The target is a DUF4253 domain-containing protein from Xanthomonadaceae, and the sequence shown may be just one of its domains.

Target sequence: MEVSKSRAALLREIFAQGFRTPDWRHKEPPPVVSAEMFFADNDDNECIAVNLDDHPGVDFFRSKLADIAAKPEVAAVLVNIYDLDPVIYGGWPYAENVHILTSAPEEIVQDWAAELHSDGAAEGWPYGEPRQHPQAVDGQRWWWLSWD

Starting minibinder: DNFKLIAQNIPLIPQLVDKISAEFKEVVGDSDEGKEAIAKYVQDLFMKFMKELMKGADDPAYLQKFQDKLKKALQ

Backbone model:
């Protein structure tokens, strides 16, 4: 089997953080990784938001999330690892959620969510706080985006 | 009878689990933490496949799809 160095590094980080089991019961906080690490050399067009009609592909999400992460008002963009089952079949880890740490007002964050074809942004950790992440400082809030 | 389809699937599960275990061991290397994580993941994966097989034991179409999925993953 030929394994991408970036895919191997991503898997290694996921296991280091406490990986999700293949069992559907989610008893542990999920791994989170930077958008840069998640998308590095990632060619799996189904690695995120798989249920979208006319799915825009992995390059679209890589580019848009990188642009958001580069904004001066954005302190972090984290990809929440939901599922490793695609790896069994030669794919990449699957993400259903993204977290954004930003001082931007809600209206702007909702514009980002719309550009990403997300269901919208919610403040905080509606489905559980990851074990590790940067702490919010004055004016910053954590936002959760999902592609249900 | 569904017993034939179940019997055909049973040996595929450990073959796939062994394949995945070897691939993940290559990824994490000799890390003690990585080895423990893989051992737990592989055990849970085996149990997951066994539960999924038995969940559809009364449905030949399900069992055929399950078998096709395992064979494709083993390629």
């Amino acid at each position: 089997m030929e394994v991408s160095k970036s895919r191997a590094a991503l898997l290694r980080e996921i296991f280091a953080q406490g990986f999700r089991t293949p069992d559907w019961r989610h008893k542990e906080p999920p791994p989170v990784v930077s958008a840069e690490m998640f998308f590095a050399d990632n060619d799996d067009n189904e690695c995120i938001a798989v249920n979208l009609d006319d799915h825009p592909g992995v390059d679209f999400f890589r580019s848009k999330l990188a642009d958001i992460a580069a904004k001066p008002e954005v302190a972090a963009v984290l990809v929440n690892i939901y599922d490793l089952d695609p790896v069994i079949y030669g794919g990449w880890p699957y993400a259903e959620n993204v977290h954004i740490l930003t001082s931007a007002p809600e209206e702007i964050v909702q514009d980002w969510a719309a550009e990403l074809h997300s269901d919208g942004a919610a403040e905080g950790w509606p489905y559980g706080e990851p074990r590790q992440h940067p702490q919010a400082v004055d004016g910053q809030r954590w936002w959760w985006l999902s592609w249900d | 009878d569904n017993f034939k389809l179940i019997a055909q699937n049973i040996p595929l599960i450990p073959q796939l689990v062994d394949k995945i275990s070897a691939e993940f061991k290559e990824v994490v290397g000799d890390s003690d933490e990585g080895k423990e994580a893989i051992a737990k993941y592989v055990q849970d994966l085996f149990m997951k496949f066994m539960k999924e097989l038995m969940k559809g034991a009364d449905d030949p179409a399900y069992l055929q799809k399950f078998q096709d999925k395992l064979k494709k993953a083993l390629q």

All structures and binding outcomes here come from computation, and none has been measured.

We begin with K48->F, in the binder's second helix. With this mutation, the predicted association with the target deteriorates. K48 forms a salt bridge with the target's D85, whereas the variant has no reliable bound arrangement. Phenylalanine cannot pair with a carboxylate, so losing the charge is a plausible cause. The starting sequence remains the best design so far.

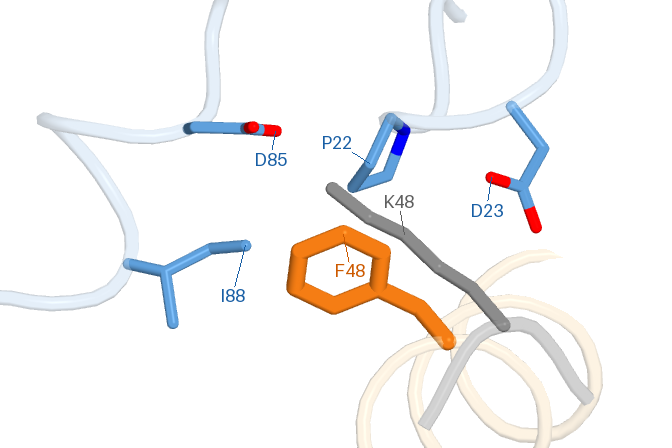
K48->F near the target's P22, D85 and I88, with the old side chain in gray, the new one in orange and target residues in blue. These views use one predicted model apiece and draw its polar contacts as dashes; a bond that most other predictions lack is treated as absent in the text.

In the same helix, A37->W probably leaves the binder holding the target less tightly, according to the prediction. A37 only grazes the target's F15 and F19, which might suggest room for something larger. With tryptophan, however, the binder cannot be placed with confidence. The large, rigid ring may not fit, and alanine stays.

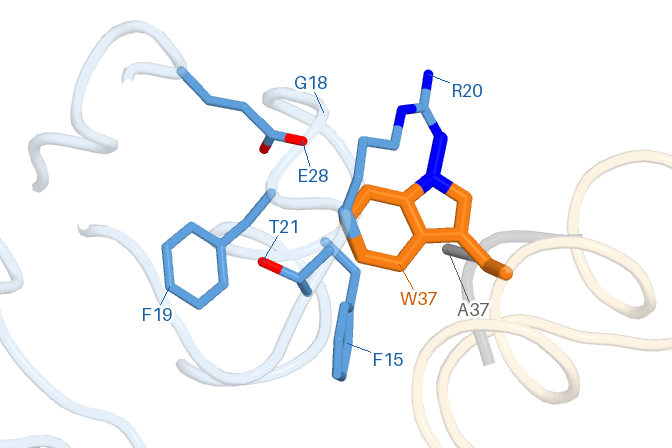
A37->W beside the target's F15, G18, F19 and R20.

For Y41->K, one turn along, the computed effect on binding is unfavorable. The binder's Y41 rests against the target's F19, T21, P22 and L84, a largely nonpolar patch that suits an aromatic ring. The lysine variant finds no dependable pose, perhaps because a thin, charged chain covers that patch poorly. We keep tyrosine.

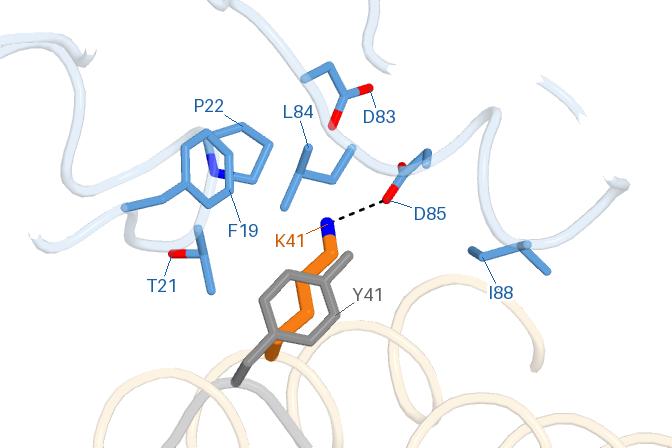
Y41->K among the target's F19, T21, P22 and L84.

With A37->L, the modelled association weakens. Alanine's light touch on the target's F15 and F19 gives way to an uncertain complex. Leucine is smaller than tryptophan, but it too may be more bulk than this spot accepts. The starting design stands.

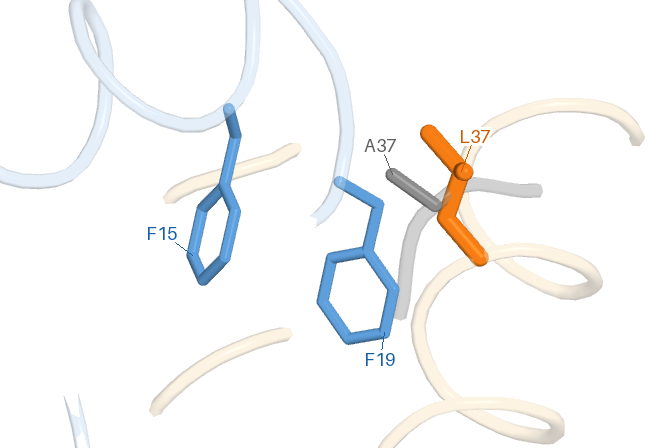
A37->L next to the target's F15 and F19.

In the binder's first helix, I20->F is expected to loosen binding. I20 lies against the target's I88, one aliphatic side chain on another, and with phenylalanine no trustworthy pose emerges. Both residues are hydrophobic, so shape or size is the likelier problem. Isoleucine is retained.

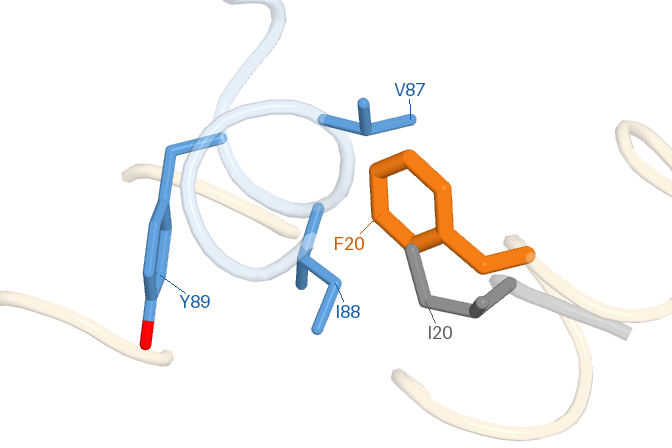
I20->F facing the target's V87, I88 and Y89.

The predicted effect of Q15->K, also in the first helix, is about neutral. Neither glutamine nor lysine makes lasting contact with the target, which is consistent with the indifference. Elsewhere, the binder's Y41 gains packing and a backbone-to-backbone hydrogen bond with the target's R20, without evident benefit. The mutation is not carried forward.

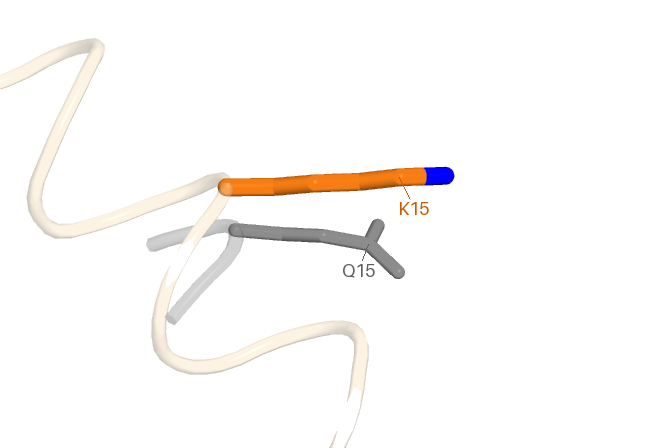
Q15->K, with no target residue near enough to be drawn.

With I38->V, in the second helix, the predicted association improves greatly. I38 has no steady contact with the target, yet the smaller V38 packs against the target's F15, and the binder's A37 and Y41 now do so too. Valine is isoleucine less one carbon, and a reasonable inference is that trimming it lets the helix settle onto the F15 ring. Notice that a smaller side chain can yield more packing. This variant becomes the best design so far.

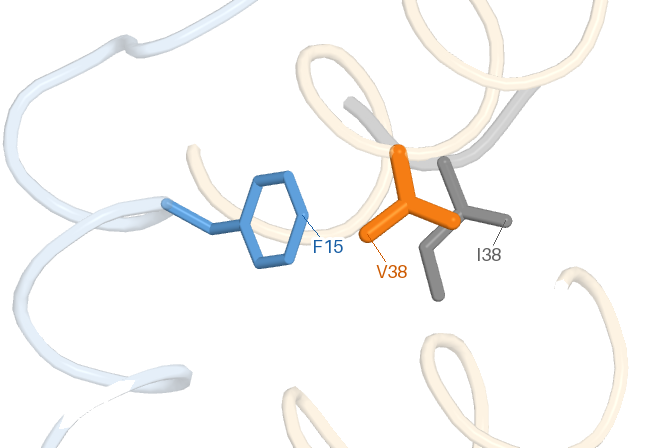
I38->V with the target's F15.

E33->D probably leaves the modelled binding about as tight as before. The binder's E33 leans on the target's A16 and forms a salt bridge with its R131. Aspartate keeps the charge but has less reach, and it merely brushes the target's R20. Meanwhile the binder's D44 gains a hydrogen bond to the target's T21. Either that compensates, or the salt bridge contributes little. We stay with E33.

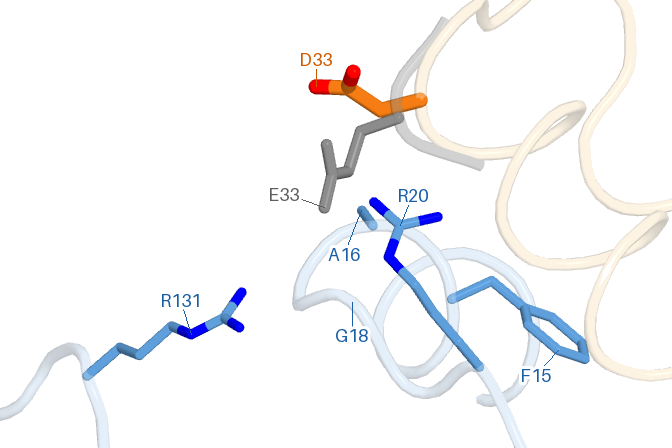
E33->D near the target's A16, R20 and R131.

For L45->D, in the second helix, the computed effect is strongly unfavorable. L45 nestles against the target's P22 and I88, while the aspartate variant has no credible bound pose. Burying a carboxylate against nonpolar groups is costly, and the target's nearby D85 may repel it as well. Leucine stays.

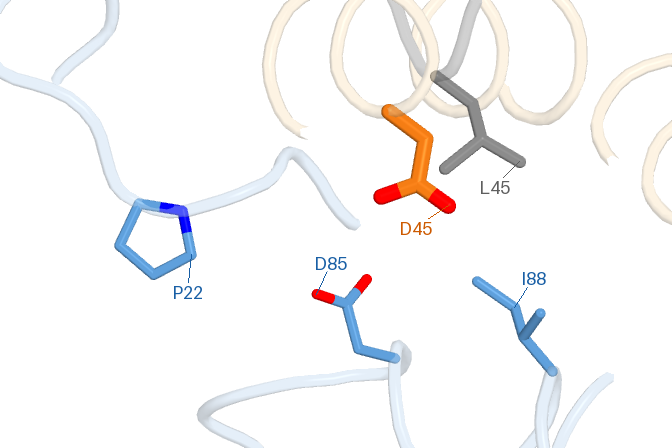
L45->D beside the target's P22, D85 and I88.

With V27->M in the first helix and A73->I in the third, the predicted association deteriorates. V27 packs against the target's A8, L11 and R12. Methionine keeps only the L11 packing, though it shows a backbone hydrogen bond with R12. I73 keeps alanine's contact with the target's Y89 and also reaches I88, and the binder's D44 gains a hydrogen bond to the backbone of the target's T21. Thinner packing at position 27 could explain the loss, but the two effects cannot be separated. Neither mutation is kept.

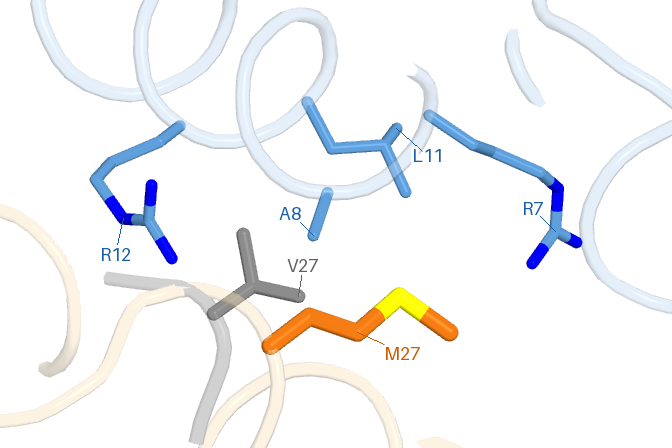
V27->M, one of the paired mutations, with the target's A8, L11 and R12.

A37->P is predicted to leave the binder attached more tightly. In the best design so far, alanine packs only on the target's F15, whereas proline also meets G18 and R20. Proline usually strains a helix, but its compact ring may fit closely against this target loop without projecting far. P37 joins V38 in the best design so far.

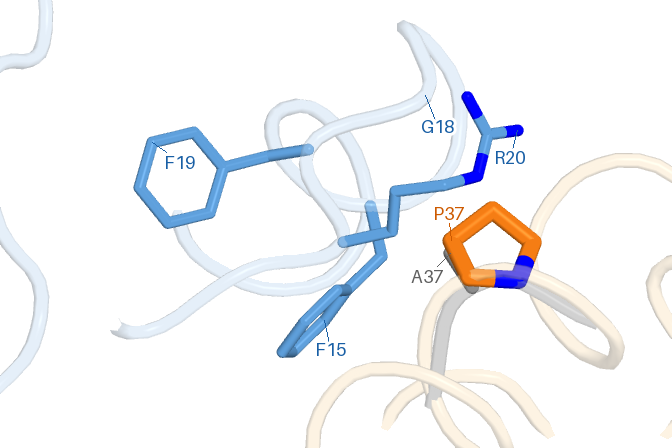
A37->P against the target's F15, G18 and R20.

For F24->Y in the first helix together with P37->N, the computed effect is favorable. Y24 packs against the target's F15 and V87, just as phenylalanine does. N37 gives up proline's packing on F15 and G18, keeps R20, and forms a hydrogen bond to the backbone of F15. A small amide is well suited to meeting exposed backbone where a target helix gives way to a loop.

Other contacts change too. The binder's E33 trades packing on the target's A16 for a salt bridge with R131, and its D44 packs on and hydrogen bonds to the target's T21. Salt bridges from the binder's E23 and E36 to the target's R7 and R20, respectively, disappear. We cannot assign the gain to either mutation alone, and both enter the best design so far.

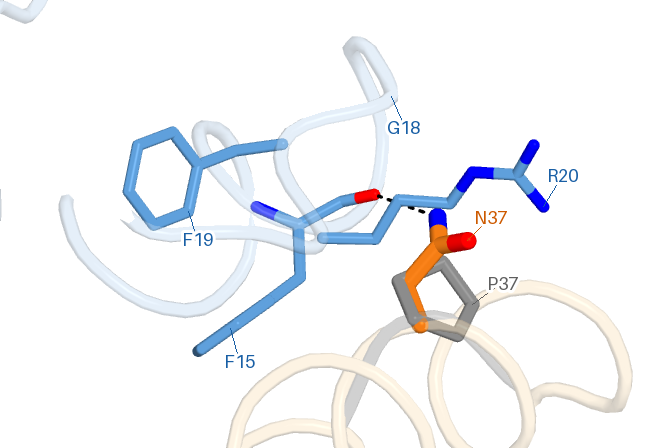
P37->N, one of the paired mutations, with the target's F15, G18 and R20.

With M47->E, in the second helix, the modelled association weakens. Neither side chain is in steady touch with the target. The binder's N37 gains packing on the target's G18, and its D44 loses packing on T21, but these small shifts do not clearly explain the result. Methionine is retained.

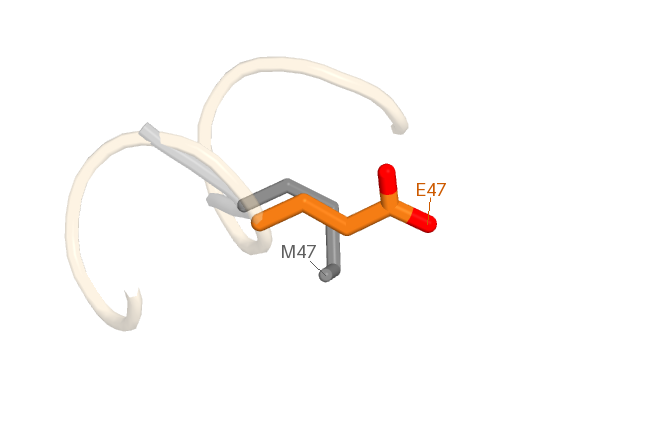
M47->E, with no target residue within drawing range.

V27->I and G34->S, in the first and second helices, are together expected to loosen binding greatly. I27 keeps valine's contacts with the target's A8, L11 and R12 and adds F15, while position 34 makes no lasting target contact before or after. The whole binder shifts, however. Its L16 leaves the target's I88, its Y24 leaves V87, and its E33 loses R131. In exchange, the binder's E23 pairs with the target's R7, and its K48 and F49 pack on I88 and Y89, respectively. Added bulk at either position might displace the helices, and we cannot tell which is responsible. Both mutations are dropped.

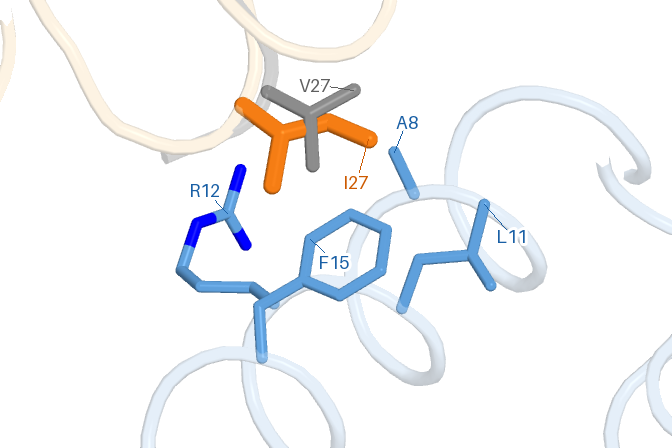
V27->I, one of the paired mutations, with the target's A8, L11, R12 and F15.

The predicted effect of N37->A is strongly unfavorable. Alanine packs on the target's F15 but loses asparagine's hydrogen bond to that residue's backbone and its contact with R20. The salt bridge between the binder's E33 and the target's R131 also goes. Because Y24 is unchanged, this isolates the advantage of asparagine over alanine, though not over proline. N37 stays.

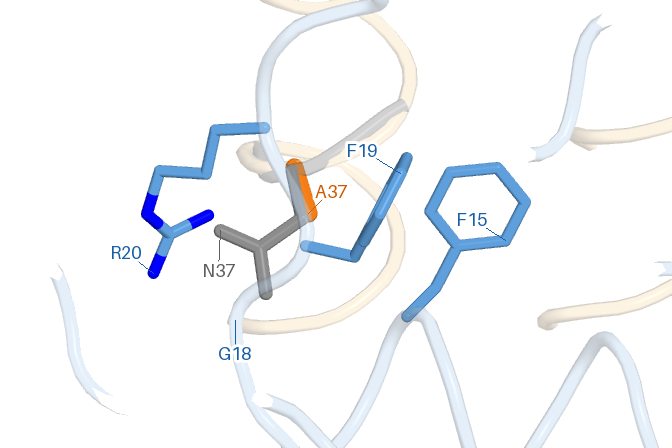
N37->A beside the target's F15, G18 and R20.

With N37->I, the computed association deteriorates sharply. In place of a hydrogen bond to the target's F15 backbone and packing on R20, we get a complex too uncertain to read. Isoleucine has no side-chain hydrogen bond to offer, and its branched bulk may crowd the loop. With tryptophan and leucine, this suggests that the site dislikes large nonpolar groups. We keep asparagine.

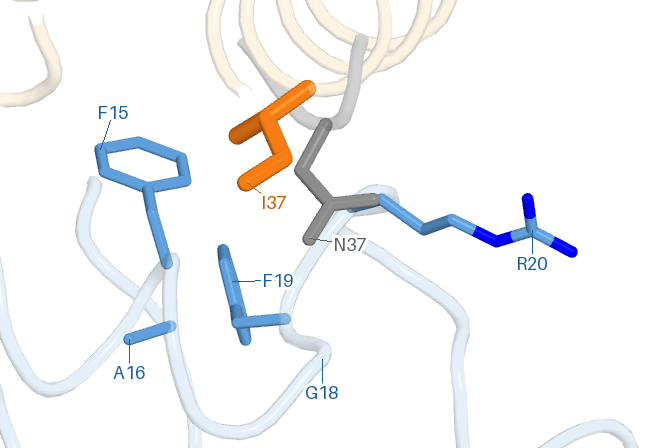
N37->I laid onto the earlier design's pose, near the target's F15, A16, G18, F19 and R20.

V27->S is predicted to leave the binder holding the target far less tightly. Valine packs against the target's A8, L11 and R12 and makes a backbone hydrogen bond with R12, whereas the serine variant has no convincing pose. Serine could in principle make the same backbone bond, so the loss more likely reflects missing nonpolar packing. Valine stays.

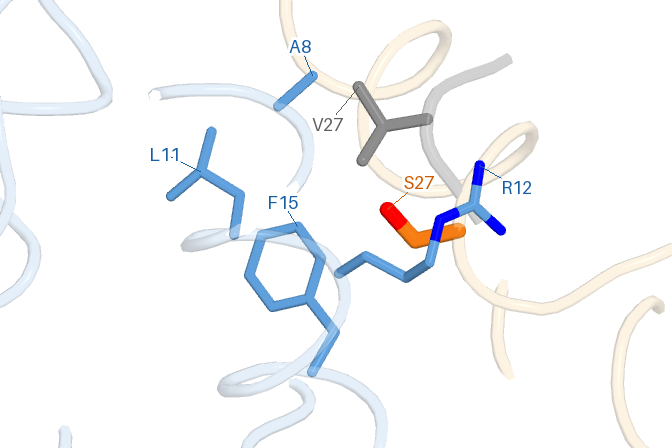
V27->S facing the target's A8, L11, R12 and F15.

The best design overall carries F24->Y, A37->N and I38->V. It is predicted to bind far better than the starting design, and its modelled interface is confident.

Final sequence: DNFKLIAQNIPLIPQLVDKISAEYKEVVGDSDEGKENVAKYVQDLFMKFMKELMKGADDPAYLQKFQDKLKKALQ

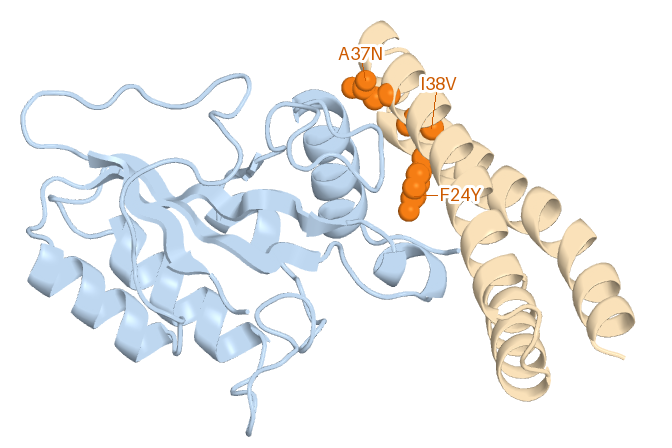
The final complex, with the target in pale blue, the binder in pale orange and the side chains that differ from the start as orange spheres.

What does this target want? The predictions favor closely fitted nonpolar packing around its F15 and I88. The binder surrounds F15 with an aromatic residue at 24, valines at 28 and 38, and Y41, which also covers the target's F19 to P22 loop and L84. It meets I88 with L16, I20, L45 and F49, and the target's A8, L11 and R12 with V27. Among the side chains tried, the models prefer valine at 27 and 38, isoleucine at 20, tyrosine at 41 and leucine at 45.

The favored polar contacts are asparagine at binder position 37, bonded to the target's F15 backbone, and lysine at 48, paired with the target's D85. The binder's salt bridge from E33 to R131 looks less essential. Its K40 on the target's R20, D44 on T21 and P22, and K69 and A73 on Y89 complete the interface but are not tested individually. Nor is its E52, which sits near the like charge of the target's D85.

The predictions argue against charges at binder positions 41 and 45, phenylalanine at 20 or 48, large nonpolar side chains at 37, a small polar one at 27, and glutamate at 47, even though that position makes no steady contact. Throughout, they favor a side chain that fits its site over one that is simply larger or more hydrophobic.